Student: The surface this nanobody covers is a helical face and the neighbouring N-terminal strand of a STAS/SEC14 domain-containing protein from Salinivirgaceae.

The target sequence is MPQVYLNTAYCRIELDEDIKAVIIEWFGAPKSESFRSACLLVTKALKENGYSRVLTDNTNAVIFKREDQQWLNEVWLPEAEAAGYRASATIIKKDPFVRFAVDNIVKDRDNVKFLNQRFESREEARSWLKTLVL

The starting nanobody is QVQLVESGGGLVQSGDSLRLSCTASGRLFRFLFVGWYRQAPGKRRELVADIVLSGTILYADSVKGRFTISRDNTKDTVYLQMNSLKPEDTAVYYCNAFQRGGFDNYWGKGTQVTVSS

Structure prediction before any mutation:
């Protein structure tokens, strides 16, 4: 059984110890406080396990509020990077609306120190993360 | 340095209640997360309940509706009220406080909860 940090109607957070990643899966569109609290719990999970990889599964997600996307990029991401976050694998359905929201988040953080990739399946995302030397 | 001391564990019967307390040597209200984890023999440590700095409360699905986390900032104490206990709740329960910014992560030594069938 994987170590589960959160399992609620809107979000599941667990560890994948084989690839040393925090896995977060979204369901629907949580309220801002729930969204932000779950993201902060990912930062805690990264730090206390010494992990640098996050796999974000948006398969069942609905678009997040613009204010929360801004908070994610401007507040959460720099803090997560300070906690050791280095590589992001994001699973996106071919829904154009969801893809647009995720593209805005990823675009703002693509740089030399941080690896970013989008996938259509969890298997592909896991495989890519496993190949990284961080 | 913040020290966390748990109390209130023990041996109880299925269906019973217990209340755990965790008292901090420093101010709890400044931590990003203050809460409880548990670890059963041969299993991984798992989150039970957390109070986020914002006031949001997070519960594991397995305890939602049966356990209630609360805190008293004047006593720097966090509580876990555990109702309708099941044998599956048997574990060592750890108090945890996680600091934003510096990422300081404090753990208590744990208190044993044993629920017999």
């Amino acid at each position: 059984m994987p170590q589960v940090y959160l399992n609620t109607a809107y979000c599941r957070i667990e560890l994948d110890e084989d690839i040393k990643a925090v896995i977060i899966e979204w369901f629907g569109a949580p309220k801002s406080e729930s969204f932000r609290s779950a993201c902060l719990l990912v930062t805690k999970a990264l730090k206390e396990n010494g992990y640098s990889r996050v796999l974000t599964d948006n398969t069942n997600a609905v678009i997040f509020k613009r204010e929360d996307q801004q908070w994610l990029n401007e507040v959460w991401l720099p803090e997560a990077e300070a906690a050791g976050y280095r590589a992001s694998a994001t699973i996106i359905k071919k829904d154009p609306f969801v893809r647009f929201a995720v593209d805005n988040i990823v675009k703002d953080r693509d740089n030399v120190k941080f690896l970013n990739q989008r996938f259509e399946s969890r298997e592909e995302a896991r495989s890519w993360l496993k190949t990284l030397v961080l | 340095q913040v020290q966390l001391v748990e109390s209130g564990g023990g041996l109880v019967q299925s269906g019973d209640s217990l209340r755990l307390s965790c008292t901090a040597s420093g101010r709890l209200f400044r931590f990003l997360f203050v809460g409880w984890y548990r670890q059963a023999p041969g299993k991984r440590r798992e989150l039970v309940a957390d109070i986020v700095l914002s006031g949001t409360i997070l519960y594991a699905d397995s305890v939602k509706g049966r356990f209630t986390i609360s805190r008293d900032n004047t006593k720097d104490t966090v509580y876990l009220q555990m109702n309708s206990l099941k044998p599956e709740d048997t574990a060592v329960y750890y108090c945890n406080a996680f600091q934003r910014g510096g990422f300081d992560n404090y753990w208590g030594k744990g208190t044993q909860v044993t629920v017999s069938s």

How do they meet?

Tutor: All structures and binding effects here are computed predictions, not experimental results. Nanobody numbering simply runs along the chain.

In CDR1, L32 and F33 rest on target L40, with F33 also reaching L41 and K44. In CDR2, T56 hydrogen-bonds to target E33 and L58 lies against target L6. In CDR3, N96 hydrogen-bonds to target K44 while F98 leans on it, R100 forms a salt bridge with target E79, F103 sits against target K47, A82 and A83, and N105 hydrogen-bonds to target E48. The framework lines the N-terminal strand, and its Y37 also hydrogen-bonds to target K44.

Student: What does D104->P in CDR3 do?

Tutor: It is predicted to weaken binding greatly. D104 has no stable contact with the target, yet the mutant has no reliable bound arrangement. Proline restricts the backbone and removes its amide hydrogen, so it may distort the loop between F103 and N105. The starting design remains the parent sequence, the best so far on which each mutant is built.

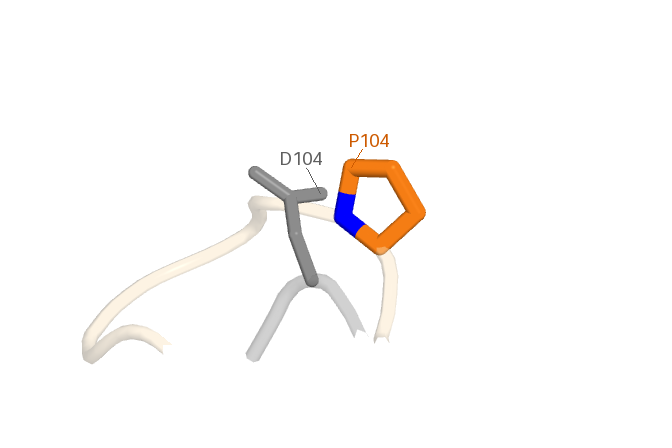
Close-up of D104->P, with the old side chain gray and the new one orange; target residues, blue when drawn, are too distant to appear. The close-ups each come from a single predicted structure, whose polar contacts are dashed; the description keeps to bonds found in a majority of the models.

Student: And G101->K, in the same loop?

Tutor: This substitution is predicted to improve binding, and it enters the parent sequence. Neither the flexible glycine nor the positively charged lysine touches the target consistently, so the contacts do not explain the gain.

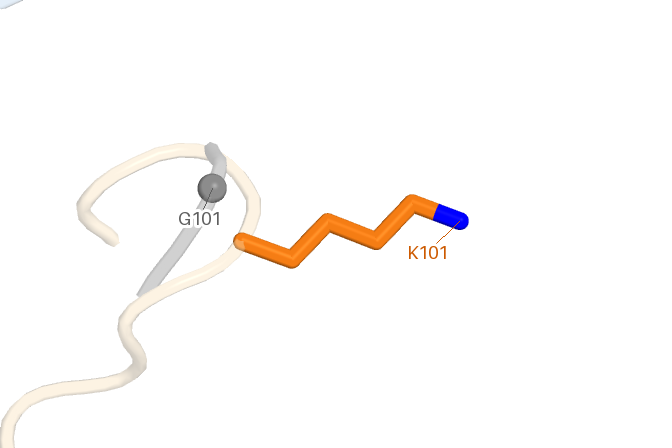
G101->K, with no target residue near enough to draw.

Student: What about L32->I + F33->Y in CDR1, combined with F103->D in CDR3?

Tutor: That mutant is a far poorer predicted binder and is dropped. The parent's contacts around target L40 and A82 give way to an uncertain placement. Aspartate puts a charge where a ring lay against alanines, which is plausibly costly, but the altered branching at 32 or the hydroxyl at 33 could also matter.

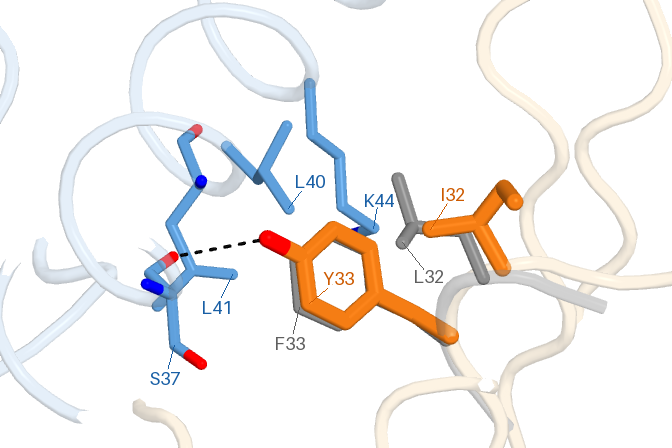
L32->I + F33->Y beside target S37, L40, L41 and K44.

Student: How does F98->Y in CDR3 fare?

Tutor: It is predicted to impair binding severely in this background, so the parent stands. F98 lies against target K44, whereas the mutant cannot be placed with confidence. Tyrosine adds only a hydroxyl, and the contacts offer no clear reason for so large an effect.

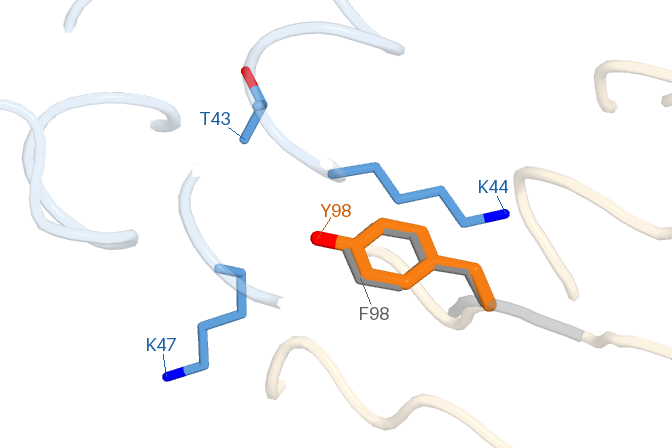
F98->Y with target T43, K44 and K47.

Student: And its neighbour, Q99->E?

Tutor: It is predicted to be tolerated, with about the same binding. Neither the amide nor the acid engages the target steadily, which may be why the added charge matters little. The parent keeps Q99.

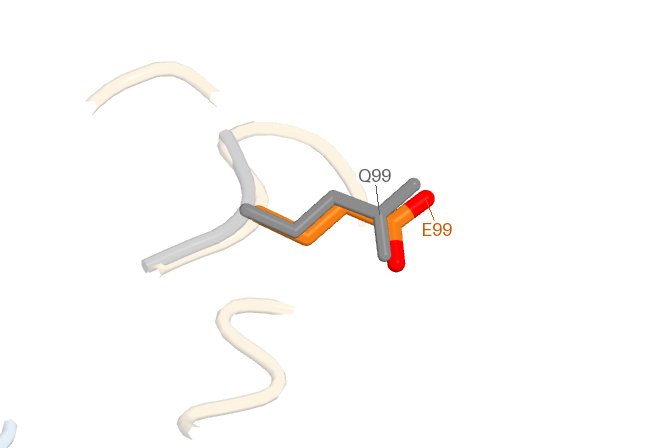
Q99->E, with no target residue close enough to show.

Student: What does D104->P do with K101 present?

Tutor: It is again predicted to be very damaging, and D104 stays. The aspartate still makes no lasting target contact, and the mutant again lacks a dependable pose, consistent with an effect on loop shape.

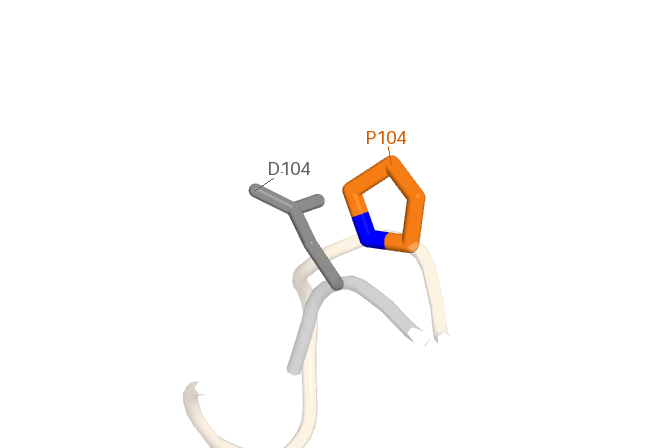
D104->P laid onto the parent's pose, with no target residue in range.

Student: What happens with F98->E?

Tutor: Binding is predicted to weaken sharply, so it is not kept. An acid beside target K44 might suggest a salt bridge, but no convincing complex emerges. Lysine also has a long hydrocarbon stem, which a ring probably covers better than glutamate can.

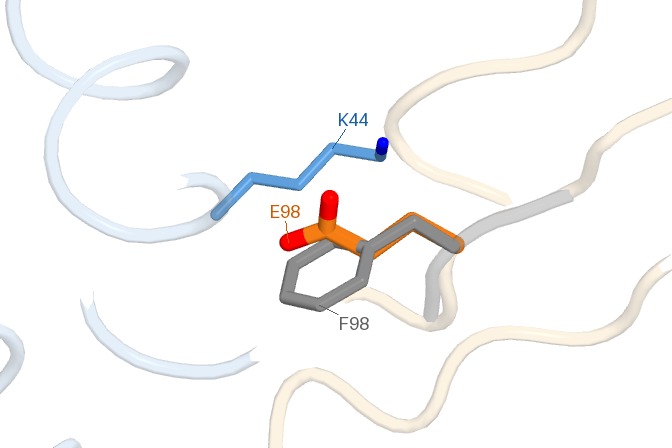
F98->E overlaid on the parent's pose beside target K44.

Student: How about L32->V + V52->T + T56->S, across CDR1 and CDR2?

Tutor: Together they are predicted to impair binding heavily, leaving the parent unchanged. There, L32 rests on target L40, V52 grazes target S37, and T56 now only brushes target E33 and S37. The mutant has no well-defined pose. The shorter valine at 32 might lose hydrophobic contact, though its share cannot be separated.

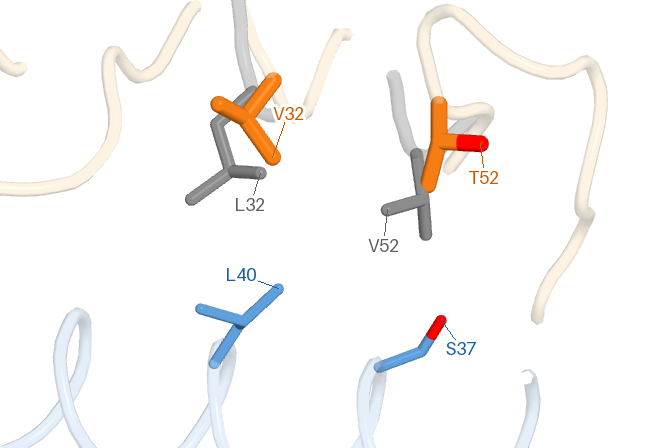
L32->V + V52->T on the parent's pose, with target S37 and L40.

Student: And F33->P + T56->D + F103->Y, one in each CDR?

Tutor: This is a much poorer predicted binder, and it is set aside. Its placement is unresolved, so the causes are inferences. Proline removes the ring covering target L40, L41 and K44, aspartate brings a like charge near target E33, and tyrosine adds a hydroxyl near target A82 and A83.

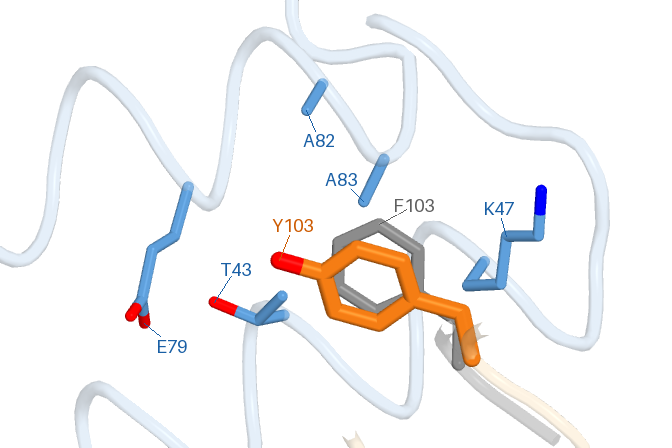
F103->Y on the parent's pose, among target T43, K47, E79, A82 and A83.

Student: What does F103->I do alone?

Tutor: It is predicted to be highly damaging, so F103 remains. The ring fits against target K47, A82 and A83, while the isoleucine mutant finds no reliable fit. Hydrophobicity alone seems insufficient, and this patch may need phenylalanine's reach and flat face.

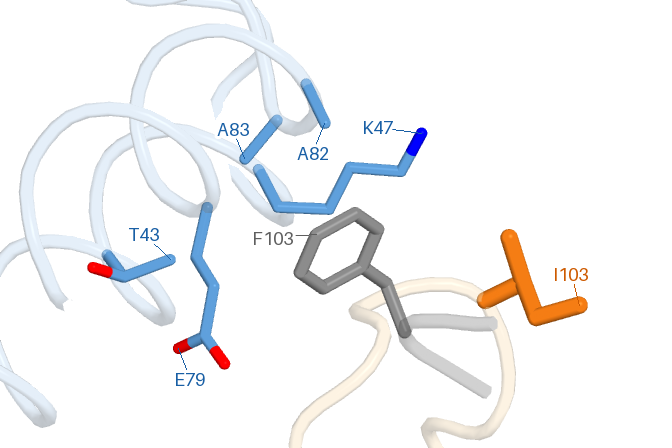
F103->I on the parent's pose, with target T43, K47, E79, A82 and A83.

Student: And as part of T56->R + F103->I + N105->K?

Tutor: That combination is also predicted to weaken binding greatly and is discarded. No trustworthy pose remains. The isoleucine could be enough to explain this, so little can be concluded about arginine near target E33, or about lysine replacing the asparagine that bonds to target E48.

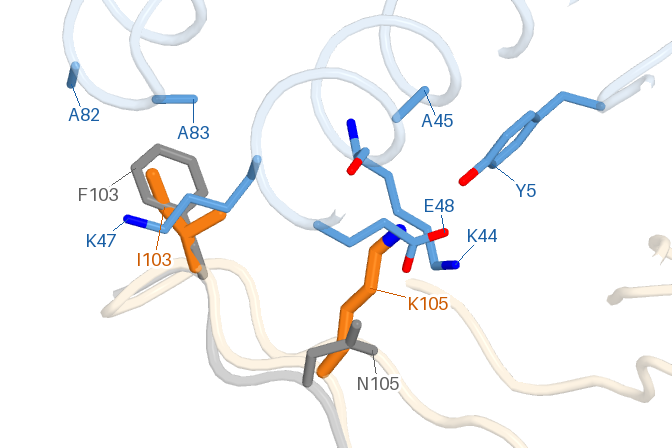
F103->I + N105->K on the parent's pose, with target Y5, K44, A45, K47, E48, A82 and A83.

Student: What about F29->S + T56->V + F98->Y, spanning all three CDRs?

Tutor: This set is predicted to strengthen binding, and all three join the parent sequence. Position 29 has no steady target contact before or after. V56 settles against target E33, which threonine only skimmed, and Y98 lies on target K44 as phenylalanine did.

Swapping threonine's hydroxyl for a methyl may help packing, but no single substitution can take the credit. F98->Y alone is predicted to be very damaging, so its effect appears to depend on the surrounding sequence, in a way the contacts leave unexplained.

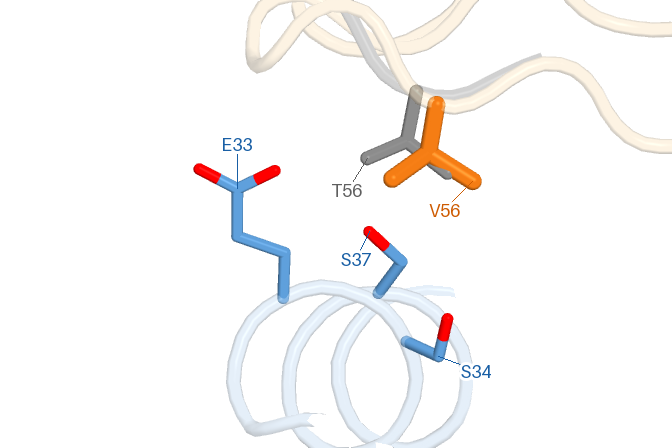
T56->V beside target E33, S34 and S37.

Student: How does V52->Y in CDR2 turn out?

Tutor: It is predicted to impair binding drastically, and V52 is retained. In the current parent, valine sits against target S37. The mutant cannot be positioned reliably, perhaps because tyrosine is too bulky for that space.

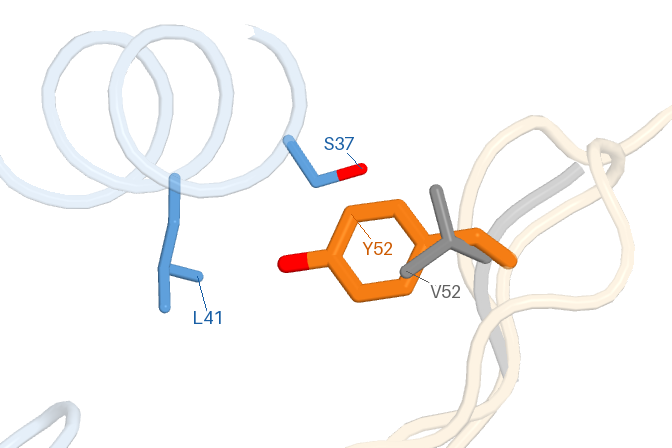
V52->Y laid onto the parent's pose near target S37 and L41.

Student: And R100->N in CDR3?

Tutor: Predicted binding is essentially unchanged, so the parent keeps R100. Arginine's packing on target L40 and salt bridge with target E79 give way to a hydrogen bond to E79. Elsewhere, V52 loses target S37, while framework Y37 and R45 gain contact with target P2, and R45 pairs its backbone with that of target Q3. These shifts may offset each other.

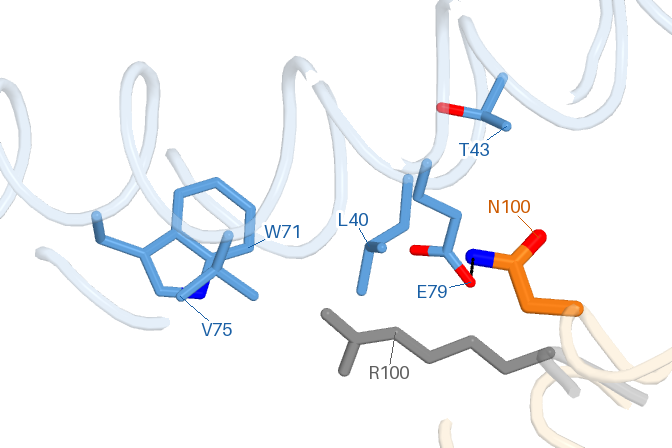
R100->N with target L40, T43, W71, V75 and E79.

Student: What does N105->S do, further along CDR3?

Tutor: It is predicted to be advantageous and is carried forward. Serine keeps the hydrogen bond to target E48 and also nestles against that residue. Y37 and R45 pick up target P2, and R45 gains a backbone-to-backbone hydrogen bond with target Q3, although F33 loses target K44. The shorter side chain may allow a closer fit. The same framework gains accompany R100->N without benefit, so they are unlikely to be the whole reason.

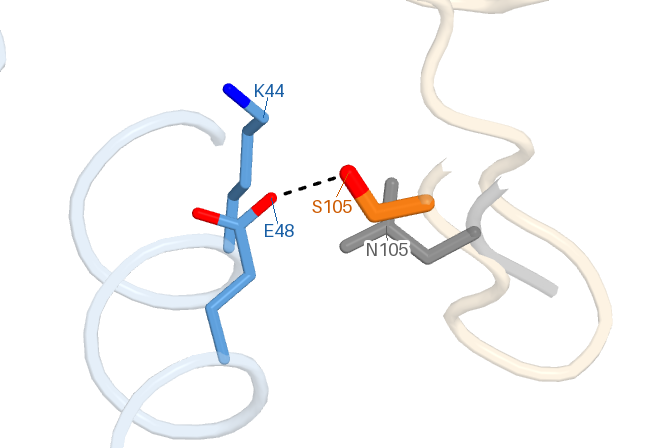
N105->S beside target K44 and E48.

Student: How about Y59->L + Y98->T + S105->K, in CDR2 and CDR3?

Tutor: The result is a far poorer predicted binder, and none of these is kept. Its bound position is uncertain. Y59 only grazes target N7 and T8, so suspicion falls more on losing the ring over target K44 or crowding target E48 with a long lysine, despite the opposite charges. Neither change is isolated here.

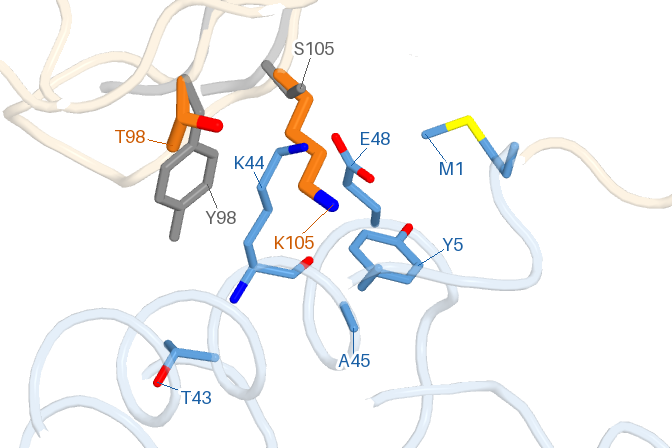
Y98->T + S105->K on the parent's pose, with target M1, Y5, T43, K44, A45 and E48.

Student: What happens with V56->N in CDR2?

Tutor: It is predicted to be tolerated without real gain, so V56 stays. Asparagine still lies against target E33 and adds hydrogen bonds to that residue's backbone and to target S37. F33 regains target K44, and L58 reaches target S37. The new bonds may only repay the cost of taking an amide out of water.

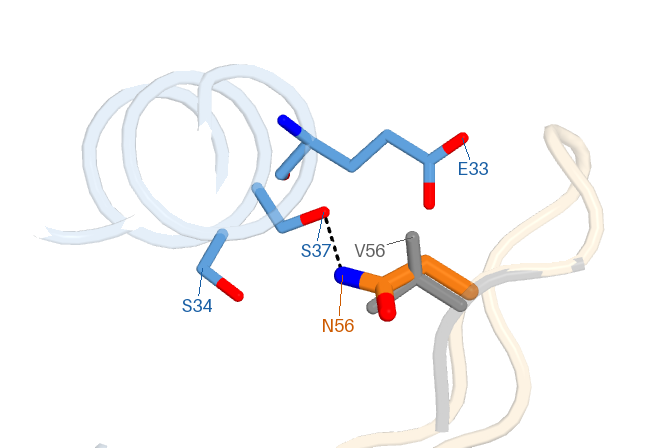
V56->N with target E33, S34 and S37.

Student: And V56->F?

Tutor: This mutant is about as good a predicted binder as the parent, which is retained. The ring spreads beyond target E33 to S34 and S37, while L58 trades target L6 for S37. The site seems to have room for bulk without rewarding it.

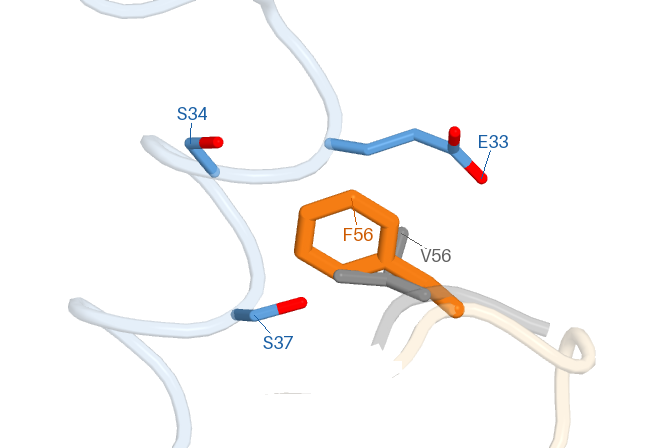
V56->F with target E33, S34 and S37.

Student: Which design is best overall?

Tutor: The one carrying F29->S + T56->V + F98->Y + G101->K + N105->S. It is a far better predicted binder than the start, with a confidently modelled interface.

Its sequence is QVQLVESGGGLVQSGDSLRLSCTASGRLSRFLFVGWYRQAPGKRRELVADIVLSGVILYADSVKGRFTISRDNTKDTVYLQMNSLKPEDTAVYYCNAYQRKGFDSYWGKGTQVTVSS

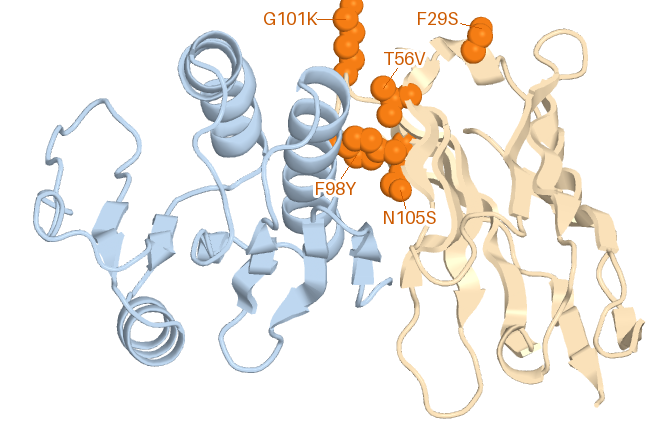
The whole final complex, with the target pale blue, the nanobody pale orange and side chains that differ from the start as orange spheres.

Student: So what does this target want from a binder?

Tutor: The predictions favor hydrophobic cover on the helices: L32 and F33 over the patch formed by target L40 and L41, an aromatic ring at 98 along target K44, and phenylalanine at 103 against target T43, K47, A82 and A83. Single substitutions support the importance of 98 and 103, whereas 32 and 33 change only in combinations. Whether tyrosine suits 98 depends on context.

Around these, they favor polar partners: Y37 and N96 for target K44, a small serine at 105 alongside W107 for target E48, and a hydrogen-bond donor at 100, charged or neutral, for target E79. Framework R45, L47 and D61 pair their backbones with the target's N-terminal stretch, and R44 forms a salt bridge with target E14. Lysine is preferred over glycine at binder position 101 despite lacking steady contact, and position 56 accepts valine, asparagine or phenylalanine.

In the nanobody, the predictions argue against proline at 104, a bulky tyrosine at 52, glutamate at 98 and isoleucine at 103. They also caution against giving up a well-fitting side chain merely to place an opposite charge beside a charged target residue.